Client: What surface does this minibinder cover on its target, a cupin domain-containing protein from the Terrabacteria group?

Target sequence: MSAEDRVYEIFNLNNEISQYPPDPESAARHRAEILVKGETLRVIVVTALAGGTLHEHSAPGPITVQVLEGAFTLTIQGEPRQMRAGDIAVVAPRIRHEVTCEEDGAFLLTIAHLSYKPDQGNN

Starting binder, 90 residues: MSRKEKYKELFAELFGEATSPLGEEEVEKALNQIKEVAEKKGLEKYFEEFKKIKEEYKDDEELQSYFYFLGIKGSDEQIEYILKKLEKIN

Computed backbone of the complex, before any changes:
Amino acid sequence: MSAEDRVYEIFNLNNEISQYPPDPESAARHRAEILVKGETLRVIVVTALAGGTLHEHSAPGPITVQVLEGAFTLTIQGEPRQMRAGDIAVVAPRIRHEVTCEEDGAFLLTIAHLSYKPDQGNN
Amino acid sequence: MSRKEKYKELFAELFGEATSPLGEEEVEKALNQIKEVAEKKGLEKYFEEFKKIKEEYKDDEELQSYFYFLGIKGSDEQIEYILKKLEKIN
């Protein structure tokens, strides 16, 4: 039996979205709220206004982008993919991607953090 | 190669080249995430140096975006790695 944290958490994403609308006066045009902050997993809800680009260049581990509300374009290696509520994309490690908000909405970002890096501080 | 260029290469290895529009609230949120990791891991001195670097390059939109990505999307291990590497370069 692991001595690690075995706590589970349950979120209502509709409630999270309504609590964290993006500030329309902010240049960011989005708000990112971290729901899960684990060693190997991060879960973030992002609310966004149309016209915002959330540049997600690449990550060392896989990610998911799950649209909850509105409409987004996920561009992978220069190829746009339209996404609406109910769509989920899985992006392989180190693949460049970008998210553009087309209609005000929200998406759930899940990041798998790979905890090993062969040359991390190793000489 | 300048310190600025070394910092940008370090972050590009982790996140690739990217920028994002930033708001004050989002920037502060990201900074607090890095602070929390530093406190948890006993890296307070590294965090103080990070804050000086962040202020020194406050007008560099690319670096500020990287600092944001680190705080929002970075694992505890990635944050520790970056804090130590920034101090070493600085």

Consultant: It covers several strands and adjoining loops, mixing histidines, hydrophobic side chains and charges. Binder helix 4 lies against target His30, Arg42, His57, Ile111 and His113. Helix 2 makes salt bridges with target Arg31, Glu33 and Lys37, while the end of helix 1 and the following loop meet target His57, Ser58 and Arg96. All structures and binding outcomes here are computed, not measured.

Client: What does E77W do, in binder helix 5?

Consultant: It is predicted to be deleterious. Binder Glu77 only grazes target Ser115, and with tryptophan the binder has no reliable placement. So faint a contact does not explain the loss.

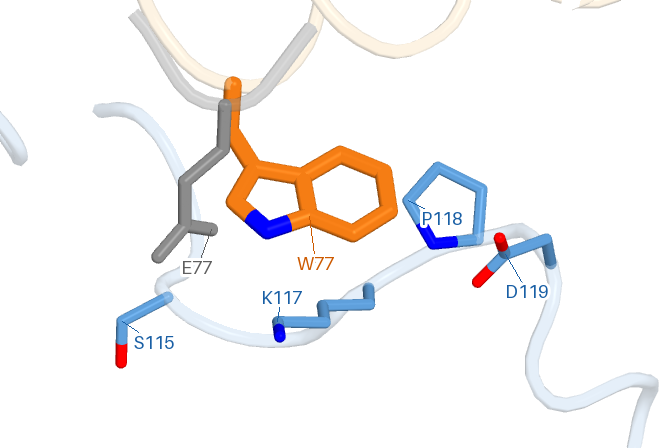
E77W near target Ser115 and Lys117, with the old side chain gray, the new one orange and target residues blue. Here and below, any dashes link polar atoms that lie close in one sampled model; a bond that most other predictions lack is treated as absent in the text.

Client: And D76W, next door?

Consultant: This design ranks lower than the start. Binder Asp76 sits at the fringe of target Lys37, and the mutant's pose is uncertain. A bulky aromatic ring may suit this charged edge less well than a small acid.

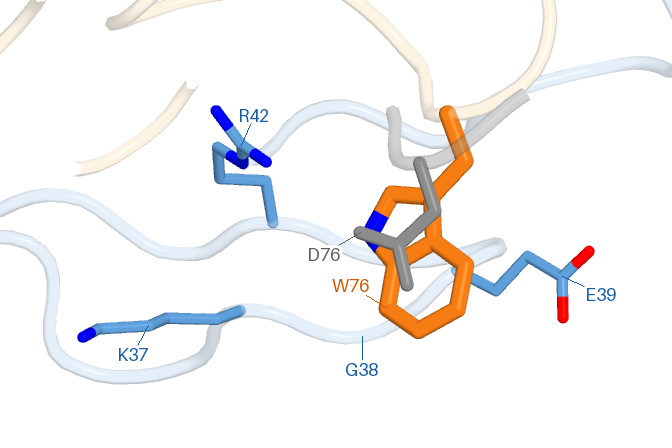
D76W with target Lys37, Glu39 and Arg42.

Client: How about E25D/Q33W/K73R/S75E?

Consultant: Computed binding goes down. Originally, binder Glu25 forms a salt bridge with target Arg31 and binder Gln33 hydrogen-bonds to target Lys37, while binder Lys73 and Ser75 rest against target Ile111 and His113, respectively. No dependable complex emerges afterward, so the blame cannot be divided.

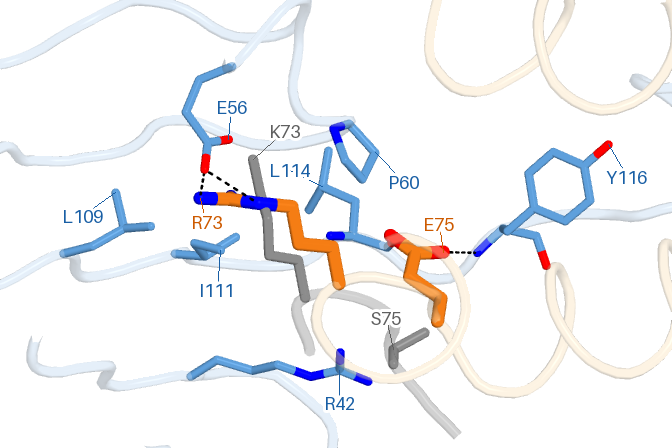
K73R/S75E with target Arg42, Leu109 and Ile111.

Client: What comes of G16S/Q33Y/V37E/Q78I?

Consultant: It is expected to be a much weaker binder. Binder Gly16, Val37 and Gln78 have only marginal contacts, but Gln33 lies against target Ile34 and Lys37. Both designs with an aromatic residue at binder position 33 lack a clear pose, which could mean crowding, though neither isolates that mutation.

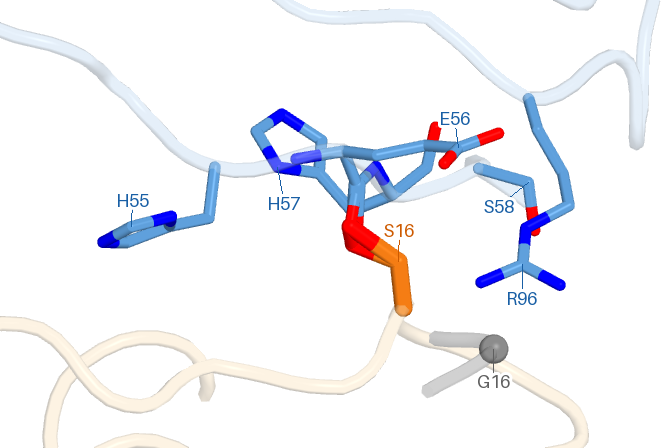
G16S with target His57, Ser58 and Arg96.

Client: And G16L/E25V/Y68L?

Consultant: That ranks far lower. Valine cannot keep binder Glu25's salt bridge to target Arg31, and leucine lacks the hydroxyl of binder Tyr68, which hydrogen-bonds to target His30. Losing those polar groups is a plausible cause, but the new arrangement is too uncertain to inspect.

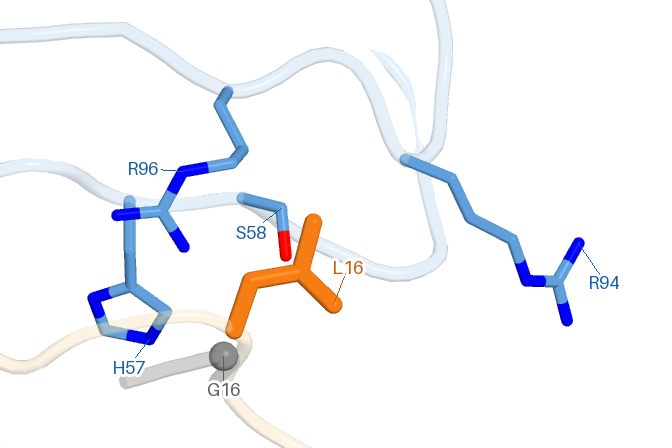
G16L laid onto the earlier design's pose, with target Ser58 and Arg96.

Client: Where does G23D/F69M/K73M/S75G land?

Consultant: It is predicted to be neutral, so the start remains the best design so far. Binder Asp23 gains a hydrogen bond to target Ser26. Both methionines touch target His57, and binder Met73 keeps the contacts with target Ile111 and His113, suggesting that position can do without a charge. Binder Gly75 bonds to target His113 through the backbone. However, binder Ala18 loses target His57, so gains and losses may cancel.

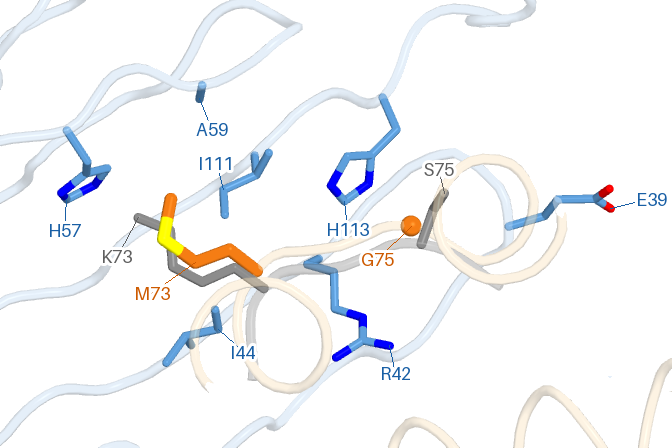
K73M/S75G with target His57, Ile111 and His113.

Client: What about G74A, in the loop after helix 4?

Consultant: Computed binding goes up, making this the best design so far. Binder Ala74 keeps glycine's backbone hydrogen bond to target Arg42. Elsewhere, binder Asp76 gains a salt bridge to that arginine and binder Thr19 pairs backbones with target His55, although binder Glu25 nears the like-charged target Asp23. Alanine is less flexible than glycine and may steady the loop.

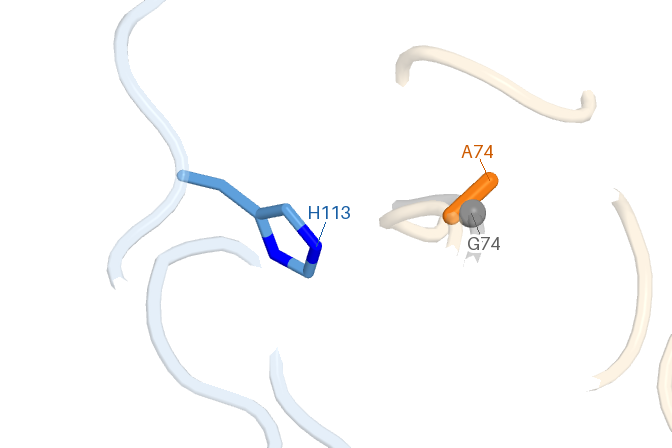
G74A beside target His113.

Client: With Ala74 in place, what does E17D/P21E/E26F do?

Consultant: It is far inferior by the score. Beforehand, binder Pro21 leans on target Ala28, binder Glu26 hydrogen-bonds to the backbone of target Ala32, and binder Glu17 makes only light contact. The mutant cannot be placed with confidence. Phenylalanine cannot supply that side-chain bond, and removing proline may loosen the loop.

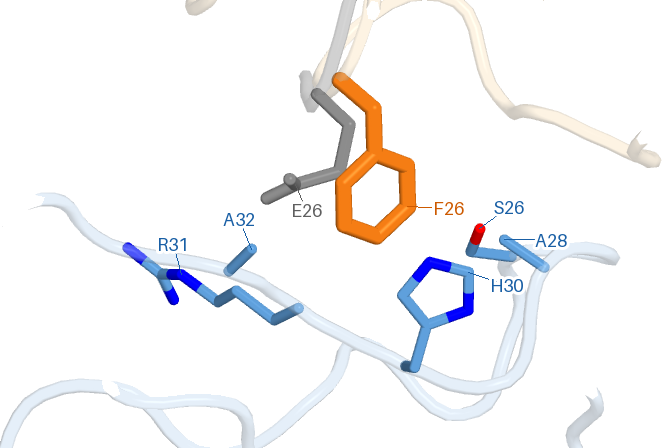
E26F with target Ala28, Arg31 and Ala32.

Client: And G16S/A18K/S75H/E77H?

Consultant: The set is predicted to be strongly deleterious. Binder Ala18 and Ser75 are small residues lying against target His57 and His113, respectively, and larger ones may not fit. Any relief of repulsion between binder Glu77 and target Glu39 fails to compensate, though without a trustworthy pose the cause stays open.

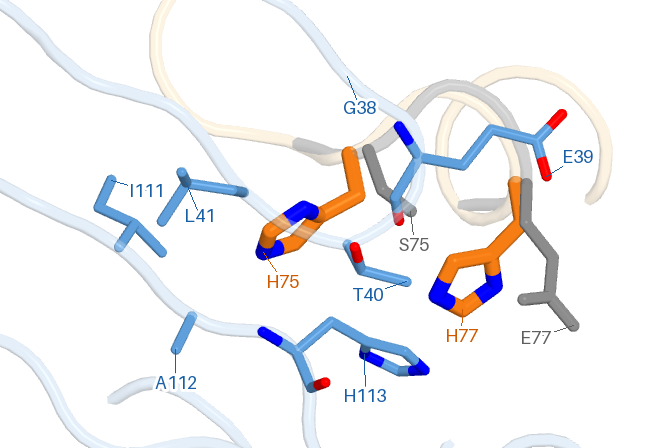
S75H/E77H with target Glu39 and His113.

Client: How does S20M/I72L/K73Y fare?

Consultant: It ranks higher, and all three mutations are carried forward. In the loop, binder Ser20 hardly reaches the target, whereas Met20 settles against target His30, Leu54 and His55. In helix 4, binder Leu72 adds contact with target Ala32, Ile34 and Ile44. Binder Tyr73 keeps lysine's hydrogen bonds to target His57 and His113 and extends its packing from target Ile111 to His57, Ala59 and Leu109. Fuller coverage of this largely nonpolar surface probably outweighs the losses, which include binder Glu25's salt bridge.

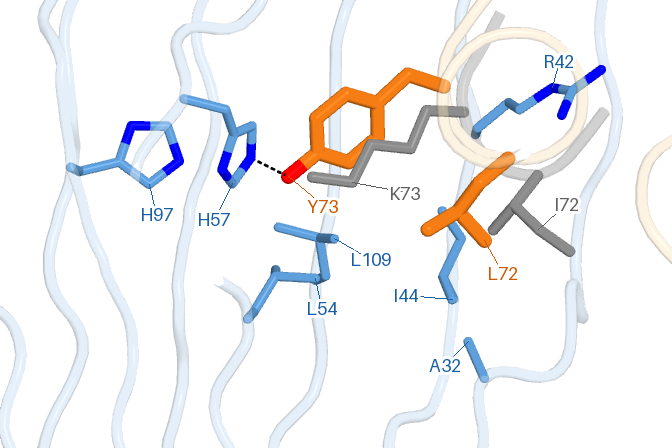
K73Y/I72L with target Ala32, Ile44, His57 and Leu109.

Client: What happens with F15A, in helix 1?

Consultant: Computed binding drops sharply. Binder Ala15 still pairs backbones with target Ser58, but loses a further hydrogen bond there and the ring's contact with target Pro60. Binder Gly16, Ala18 and Pro21 lose contacts too, so phenylalanine appears to anchor the following loop.

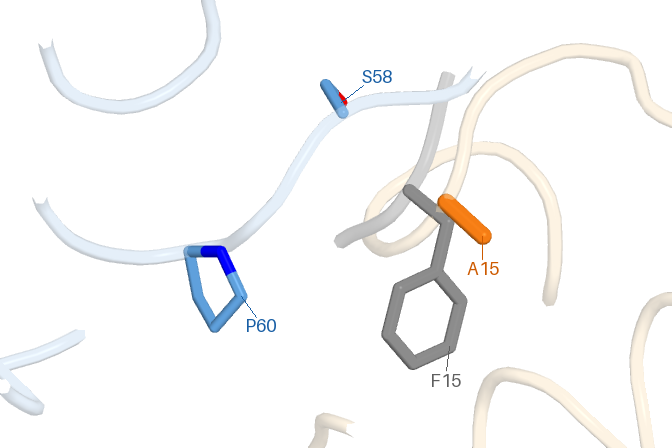
F15A with target Ser58 and Pro60.

Client: And A18P, within that loop?

Consultant: It ranks far below the best design so far. Binder Ala18 nestles against target His57, which proline merely brushes. Backbone hydrogen bonds from binder Phe15 to target Ser58 and from binder Glu17 to target Arg96 also go. Proline restricts the backbone and lacks an amide hydrogen, so it may distort this stretch.

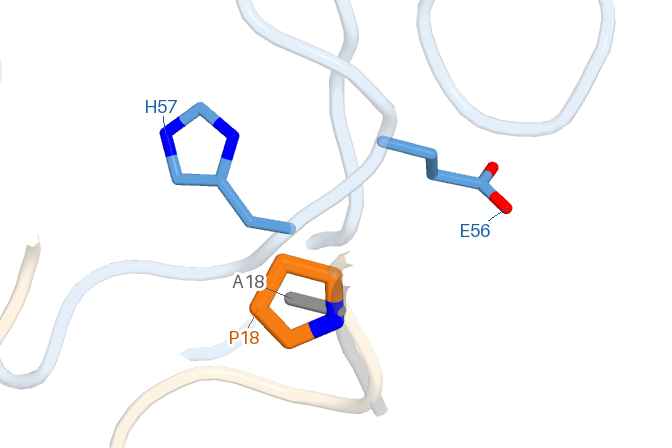
A18P with target Glu56 and His57.

Client: What about E17P, one residue earlier?

Consultant: This mutation is predicted to be beneficial, and it is kept. Binder Pro17 makes the same backbone hydrogen bond to target Arg96 as glutamate, so contacts do not explain the gain. Proline here may favor a shape the bound loop already adopts.

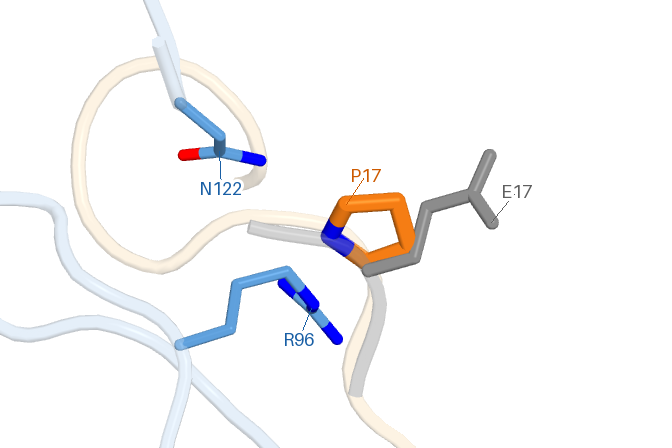
E17P with target Arg96 and Asn122.

Client: How does G71M/A74G/Q78L/K88E compare?

Consultant: It is superior by the score and becomes the best design so far. In helix 5, binder Leu78 rests on target Tyr116, a good partner for a hydrophobic side chain, whereas Gln78 meets target Pro60. Binder positions 71 and 74 keep their backbone bonds to target Arg42, and binder position 88 has no lasting contact. No single mutation can take the credit, but the return to glycine shows that Ala74 is dispensable in this combination.

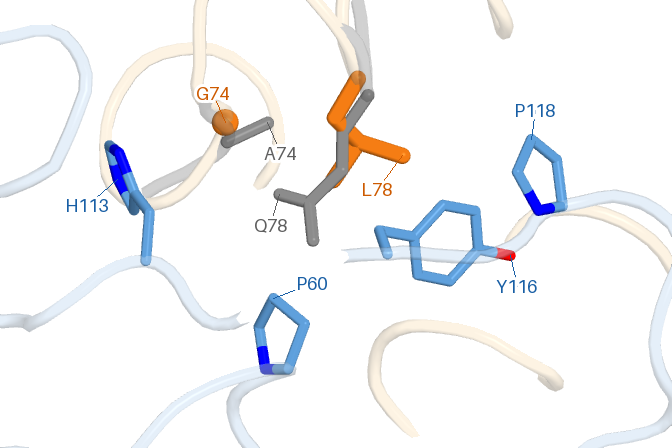
Q78L/A74G with target Pro60, His113 and Tyr116.

Client: What does Y73T do?

Consultant: The result is expected to be a weaker binder. Binder Thr73 retains target Ile111 and the backbone bond to target His113, but gives up the hydrogen bond to target His57 and the packing across His57, Ala59, Pro60 and Leu109. Gains elsewhere do not make up for it, which argues that tyrosine's reach matters.

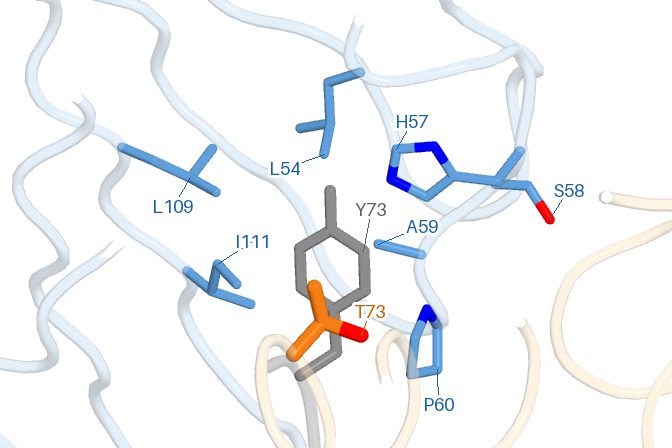
Y73T with target His57, Ala59, Pro60, Leu109 and Ile111.

Client: And E13Y/P17D/K29R?

Consultant: Computed binding falls. Binder positions 13 and 17 keep their backbone bonds to target Arg94 and Arg96. Binder Arg29 preserves the salt bridge with target Glu33 but loses lysine's hydrogen bond to the backbone of target Ala32. Binder Tyr68 also trades its bond to target His30 for packing, and binder Leu78 leaves target Tyr116. Those changes, or the loss of proline's rigidity, could be responsible.

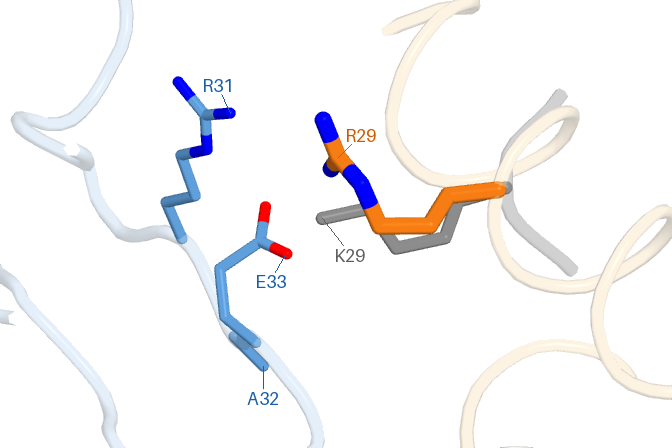
K29R with target Arg31, Ala32 and Glu33.

Client: What about L31I, in helix 2?

Consultant: The ranking is essentially unchanged, and leucine stays. Neither side chain engages the target consistently, which fits a neutral prediction for so conservative a swap.

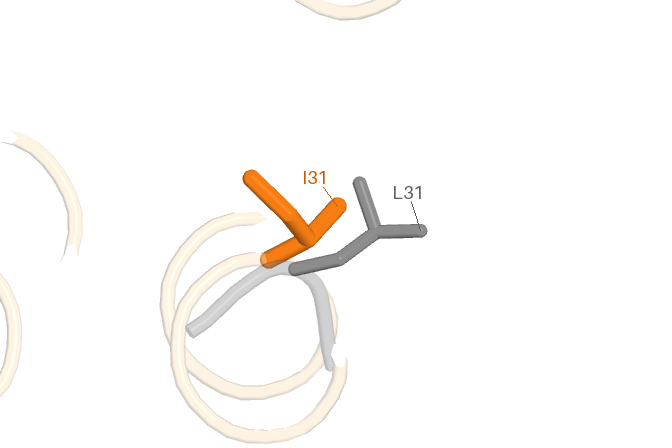
L31I, with no target residue close enough to draw.

Client: And F15L/A18L/Y68T?

Consultant: It is predicted to be highly deleterious, with no convincing pose. The mutations replace binder Phe15's ring on target Pro60, enlarge binder Ala18 beside target His57, and shorten binder Tyr68, the partner of target His30. The earlier single mutations make positions 15 and 18 likely suspects, but the effects are not separated here.

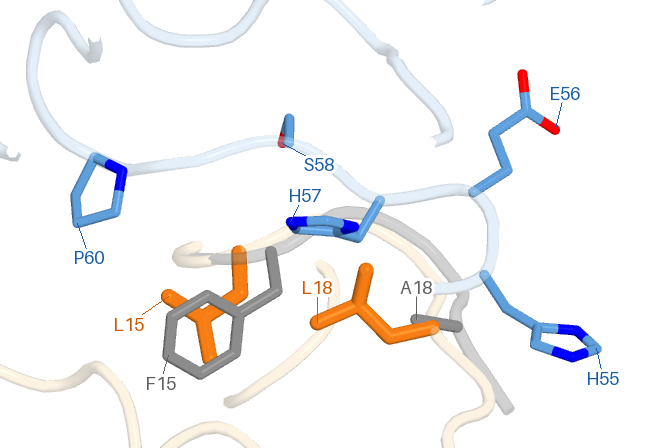
F15L/A18L laid onto the earlier design's pose, with target His57, Ser58 and Pro60.

Client: Which design is best overall?

Consultant: The one carrying E17P/S20M/G71M/I72L/K73Y/Q78L/K88E, with position 74 back to glycine. It ranks far higher than the start, and its interface is predicted with confidence.

Its sequence: MSRKEKYKELFAELFGPATMPLGEEEVEKALNQIKEVAEKKGLEKYFEEFKKIKEEYKDDEELQSYFYFLMLYGSDELIEYILKKLEEIN

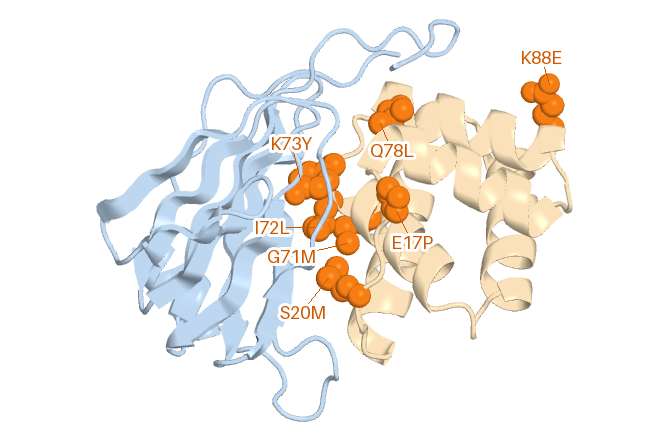
The whole final complex, with the target pale blue, the binder pale orange and side chains that differ from the start as orange spheres.

Client: So what does this target want from a binder?

Consultant: The predictions favor aromatic anchors: binder Phe15 on target Pro60, and binder Tyr73 spanning target His57, Leu109 and Ile111. In the binder's loop they favor proline at 17 and a small alanine at 18. Single mutations support all four choices. Hydrophobic binder residues at 20, 72 and 78, facing target Leu54, Ile44 and Tyr116 respectively, are supported only as parts of combinations.

Around these, the favored design keeps backbone hydrogen bonds to target Arg42, Ser58, Arg96 and His113, and pairs binder Lys29, Glu36 and Tyr68 with target Glu33, Lys37 and His30. The predictions disfavor shrinking either aromatic anchor, proline at binder position 18, and tryptophan at 76 or 77. More tentatively, they also disfavor bulky residues at binder positions 18 and 33, and replacing Tyr68.